Target, ribonuclease P protein component from Hyphomicrobiales: MREPRATTVGRLTKRSDFVAAASGRRFHTERMTVQGLLRDDRNTSRLPEDGLRIGLTVTKRVGHATERNRIKRRLRSACGMVGLDYADIRADIVVIGRRDILAADYDVLIDDLRRALRVVTKPKTARPEGRPTPSSPPNGERRGHSHAQ

Starting minibinder: NDDGGDPTDFSVREMLMIELRPYFRNRRELAASSSRDERAELIIKLRGLAEMIRILIVELPEEIADEAAQ

All structures and binding outcomes below were predicted from models of the target–binder complex, and none was measured.

## Mutant 1

E14K and E63K sharply reduced predicted binding. In the starting design, Glu14 in the binder's first helix formed a salt bridge with target Arg15, and Glu63 in the second lay against target Arg61. Lysines probably repelled these arginines, although the mutant could not be placed reliably.

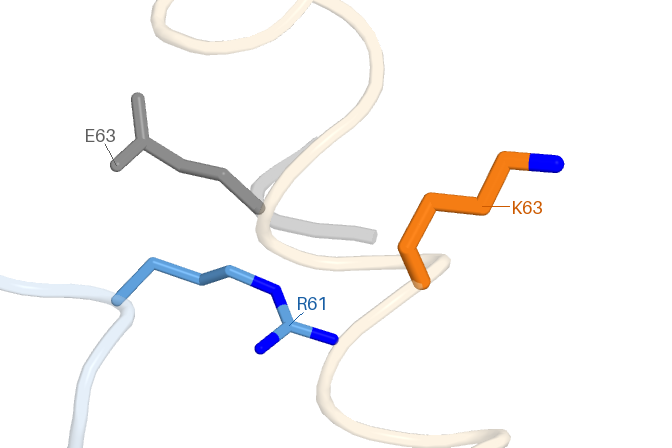
E63K overlaid on the earlier pose beside target Arg61, with the old side chain gray, the new one orange and target residues blue. Dashes in these pictures mark polar contacts in a single prediction; the description keeps to bonds found in a majority of the models.

## Mutant 2

D6E, P7L and E62R came out behind the incumbent in the prediction. In the binder's N-terminal loop, Glu6 lost the aspartate's salt bridge to target Lys72, and Leu7 only grazed target Arg15, which the proline backbone had hydrogen-bonded. Binder Arg62 replaced a salt bridge to target Arg61 with a like-charge pairing, though binder Glu59 gained a bridge there.

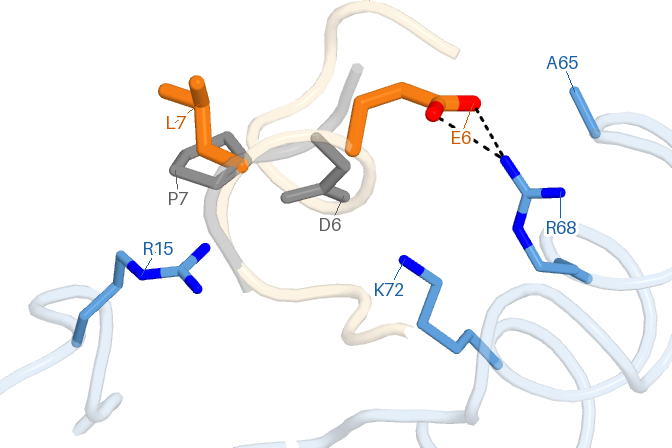
P7L and D6E with target Arg15, Arg68 and Lys72.

## Mutant 3

M15T, M52W and E59D were predicted to impair binding severely. Binder Met15 and Met52, one from each helix, had converged on target Ile96, while binder Glu59 was peripheral. No dependable pose emerged, but short threonine and bulky tryptophan may have fitted this patch poorly.

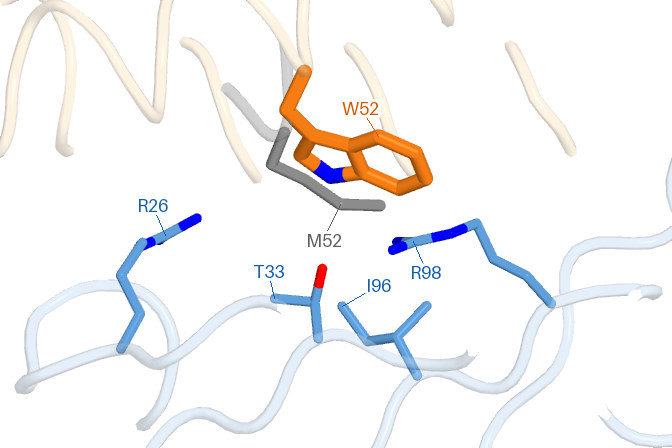
M52W with target Thr33 and Ile96.

## Mutant 4

With F10Y and M15F, predicted binding fell steeply and the binder's placement became uncertain. Binder Phe10 had rested on target Arg15 and Phe18, and binder Met15 on target Thr59 and Ile96. Either the added hydroxyl or the rigid ring at position 15 could have crowded the interface.

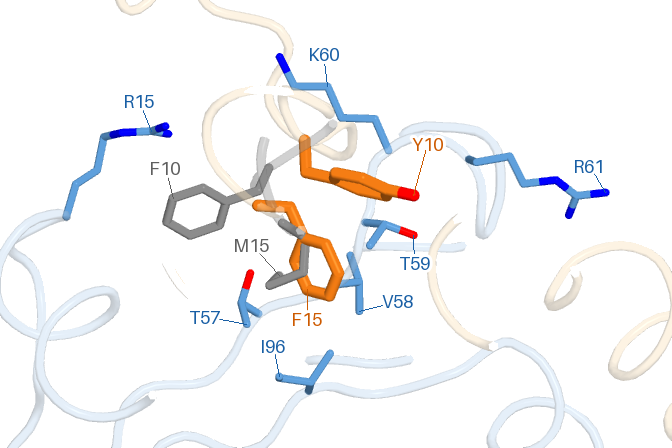
F10Y and M15F overlaid on the earlier pose, with target Arg15, Thr59 and Ile96.

## Mutant 5

M15R, I18L and E59Q reduced predicted binding. Binder Arg15 kept the methionine's packing and added a hydrogen bond to target Thr57, binder Leu18 still met target Val19, and binder Gln59 remained peripheral. The contacts did not explain the loss, though placing a charge against target Ile96 may have been costly.

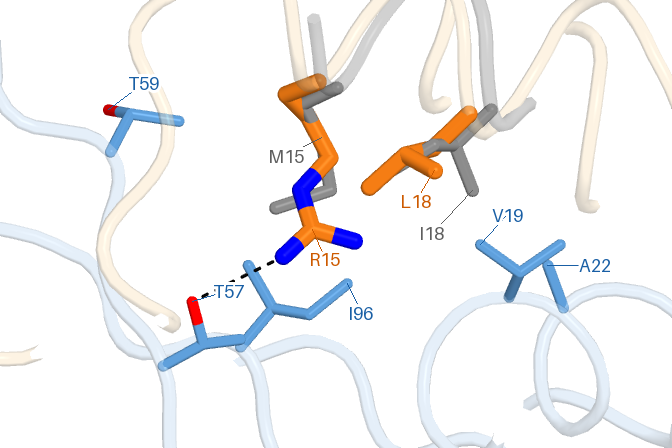
M15R and I18L with target Val19, Thr57, Thr59 and Ile96.

## Mutant 6

E14N, E19R, R25T and I55L finished far behind in the prediction, without a trustworthy pose. Binder Glu14 and Glu19 had formed salt bridges with target Arg15 and Arg26, and binder Arg25 a hydrogen bond with target Ser23; binder Ile55 was marginal. Losing both acids and introducing an arginine plausibly suited this basic surface badly.

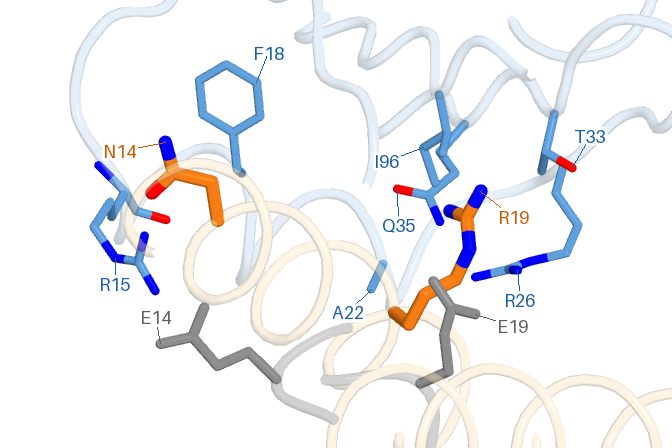
E19R and E14N overlaid on the earlier pose, with target Arg15, Arg26 and Gln35.

## Mutant 7

F10M, G48S and D66E improved predicted binding, and this mutant became the incumbent. Binder Met10 retained contact with target Phe18 and Lys60 and added backbone pairing with target Val58. In the second helix, Ser48 hydrogen-bonded to target Arg26, and the longer Glu66 reached target Arg61 to form a salt bridge. The pose shifted, settling binder Pro7 against target Arg15 and Phe18 while binder Asp6 lost its bridge. No replacement could be credited alone.

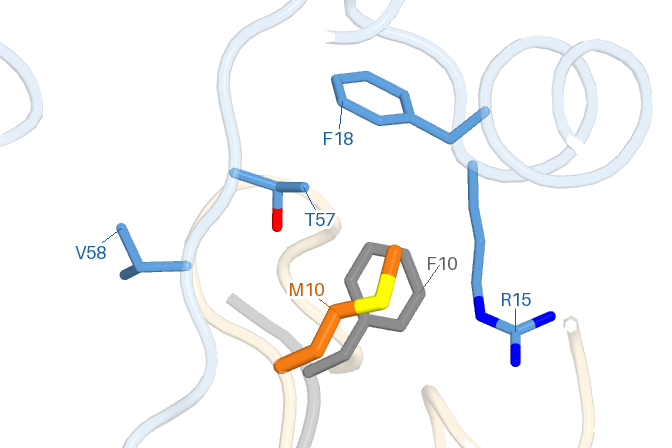
F10M with target Arg15, Phe18 and Val58.

## Mutant 8

E19H and P22A were predicted to be highly damaging. Binder Glu19 had engaged target Arg26 and Gln35, and binder Pro22 had nestled against target Ala22 and Ser23. The modeled pose was too uncertain to show which replacement mattered.

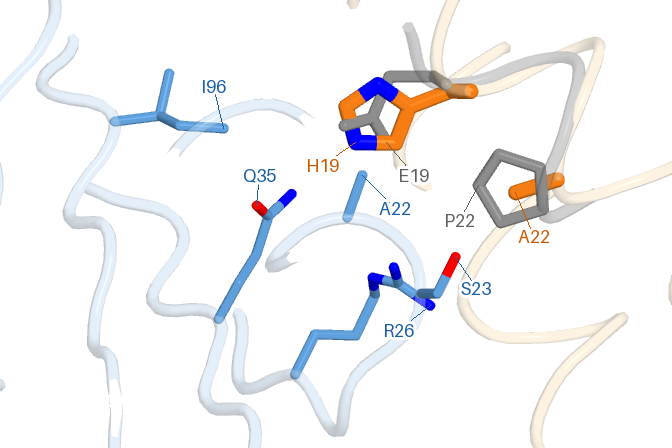
E19H and P22A with target Ala22, Ser23, Arg26 and Gln35.

## Mutant 9

For T8S, P22V and N26F, predicted binding was reduced. Binder Ser8 hydrogen-bonded to target Lys72 through its side chain instead of the backbone, binder Val22 preserved the proline's contacts, and binder Phe26 newly reached target Ser23. The loss may instead have reflected the broken hydrogen bond between binder Ser48 and target Arg26.

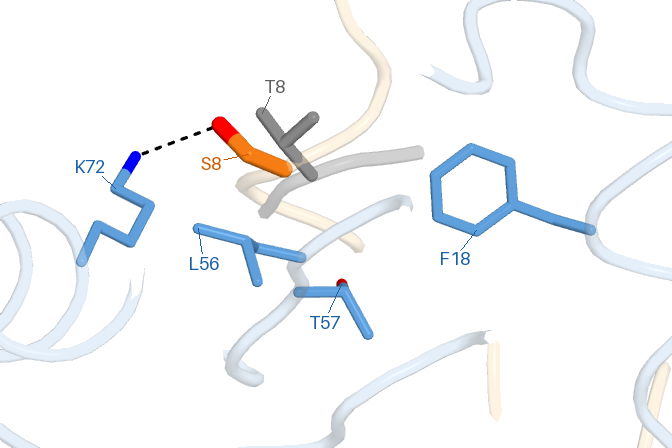
T8S with target Phe18, Thr57 and Lys72.

## Mutant 10

D9Q, E14W, E41Q and S48E greatly impaired predicted binding. Salt bridges from binder positions 9, 14 and 41 to target Arg68, Arg15 and Arg25, respectively, all disappeared, as did the hydrogen bond from binder position 48 to target Arg26. The hydrogen bond kept by binder Gln9 and the packing of binder Trp14 were apparently poor substitutes for charge pairing.

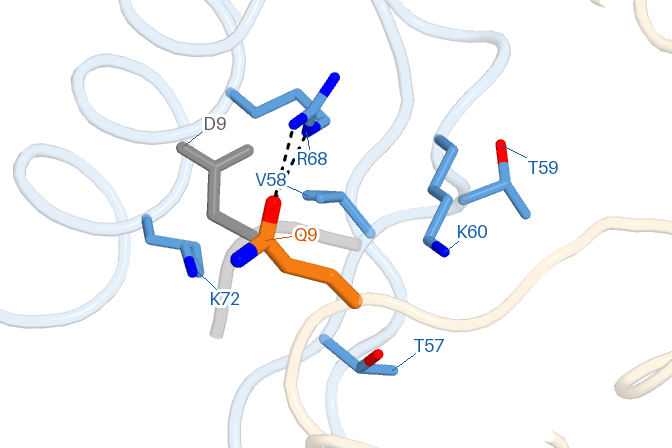
D9Q with target Lys60, Arg68 and Lys72.

## Mutant 11

P7S and S48Q came out far behind in the prediction. The pose shifted, and binder Ser7 left the proline's site on target Arg15 and Phe18 for Leu56, Lys72 and Arg76. Binder Gln48 touched target Arg26 without hydrogen-bonding to it. Proline may have steadied the loop, and serine may have been the better length at position 48.

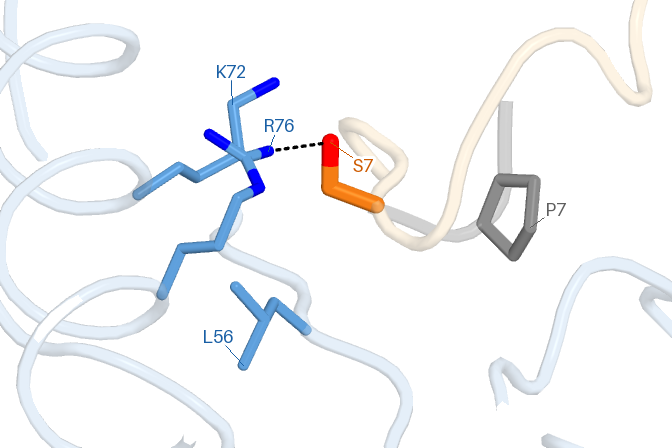
P7S with target Leu56, Lys72 and Arg76, the old binder overlaid on the new pose.

## Mutant 12

T8S, E19H, N26F and E51R were predicted to be advantageous and were carried forward. Binder Ser8 held target Lys72 through both backbone and side chain. Binder His19 gave up the salt bridge to target Arg26 but kept the hydrogen bond to Gln35 and gained contact with Ala22. Binder Phe26 and Arg51 lay against target Ser23 and His28, respectively. Three of these replacements had appeared in mutants 8 and 9, suggesting that the proline changes contributed to those losses.

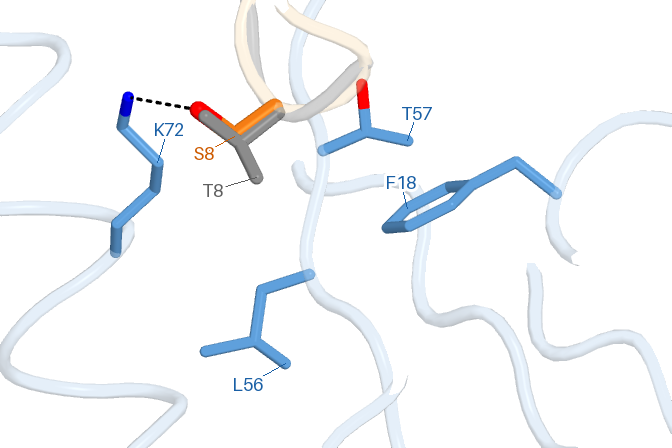
T8S with target Phe18, Thr57 and Lys72.

## Mutant 13

P7L, E14Y, R25E and E41S lowered predicted binding. Binder Leu7 still touched target Phe18 but lacked the backbone hydrogen bond to Thr57, and binder Tyr14 lost the salt bridge to target Arg15. Hydrogen bonds from binder positions 25 and 41 to target Ser23 and Thr125 also vanished, so the cost may have been shared.

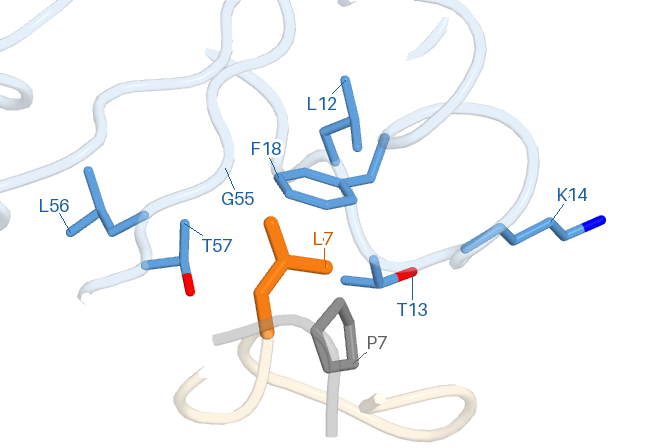
P7L with target Thr13, Phe18 and Thr57.

## Mutant 14

M10F, P22V and I44E left predicted binding essentially unchanged, and the incumbent was retained. Binder Phe10 lost backbone pairing with target Val58 and Lys60 but packed more broadly, on Arg15, Phe18 and Thr57, perhaps in compensation. Binder Val22 kept the proline's contacts, showing that valine could be tolerated here, and position 44 stayed off the interface.

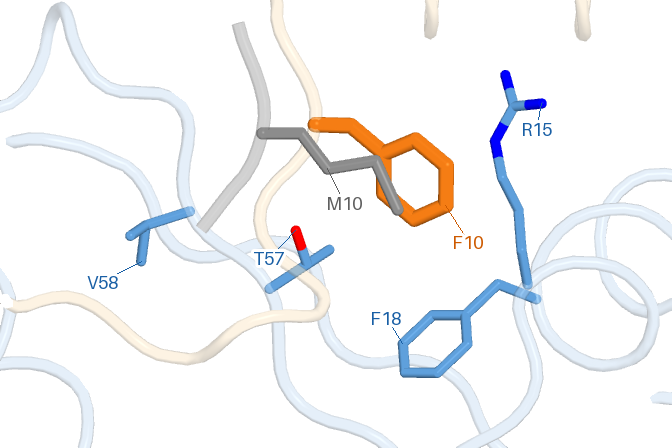
M10F with target Arg15, Phe18, Thr57 and Val58.

## Mutant 15

D37E and M52L came out ahead in the prediction and were adopted. In the binder's second helix, Glu37 only brushed target Thr125, while Leu52 kept target Ile96 and released Thr33. Binder Asp9 regained contact with target Lys60, and the binder Ser48 backbone hydrogen-bonded to target His28. The more compact leucine may have let the helix seat better, although it was not tested alone.

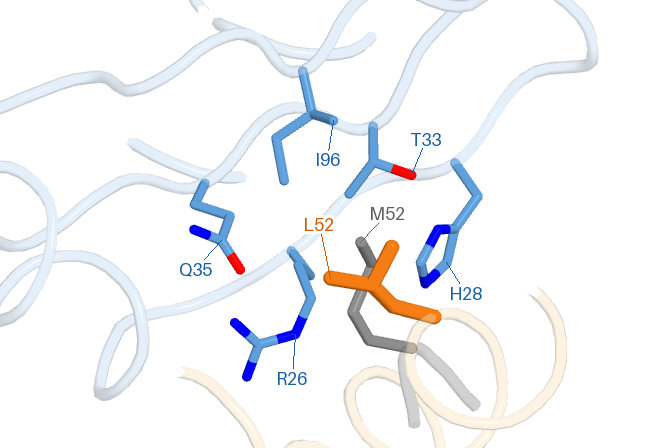
M52L with target His28, Thr33 and Ile96.

## Mutant 16

V12K and P22V were predicted to impair binding. Binder Lys12, in the first helix, lost the valine's contact with target Thr59 and brought positive charge near Arg61. Binder Met10 and Leu52 also lost their packing on target Phe18 and Ile96. Binder Val22 still met target Ala22 and had been tolerated in mutant 14, making lysine the likelier cause.

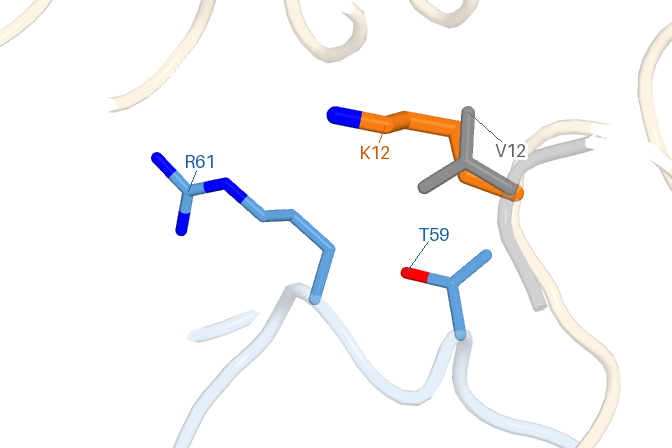
V12K with target Thr59 and Arg61.

## Final design and target preferences

Mutant 15 was the best overall, with a confidently modeled interface and much better predicted binding than the start.

Final sequence: NDDGGDPSDMSVREMLMIHLRPYFRFRRELAASSSREERAELIIKLRSLARLIRILIVELPEEIAEEAAQ

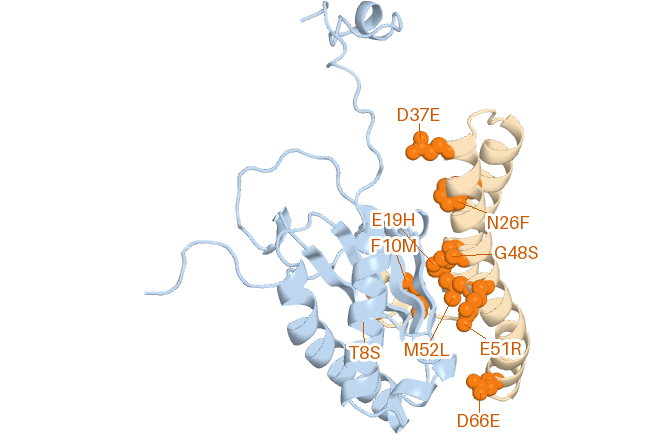
The final complex, with the target pale blue, the binder pale orange and side chains differing from the start as orange spheres.

The predictions favored acidic binder residues facing the target's basic side chains: Asp9 at Arg68 and Lys72, Glu14 at Arg15, and Glu62, Glu63 and Glu66 around Arg61. They also favored a binder loop with Pro7 on target Arg15 and Phe18, Ser8 at target Lys72, and Met10 pairing its backbone with target Val58 and Lys60, though phenylalanine was tolerated at position 10.

Along the binder helices, the preferred side chains were moderately sized and hydrophobic: Val12 at target Thr59, Met15 and Leu52 at target Ile96, and Ile18 and Pro22 at target Val19 and Ala22. Hydrogen bonds from binder His19, Arg25 and Ser48 to target Gln35, Ser23 and Arg26 completed the interface.

Although replacements were always tested in combination, the predictions argued against positive charge near target Arg61, loss of the binder's Glu14, Pro7 or Met15, aromatic bulk at target Ile96, and side chains longer than serine at binder position 48.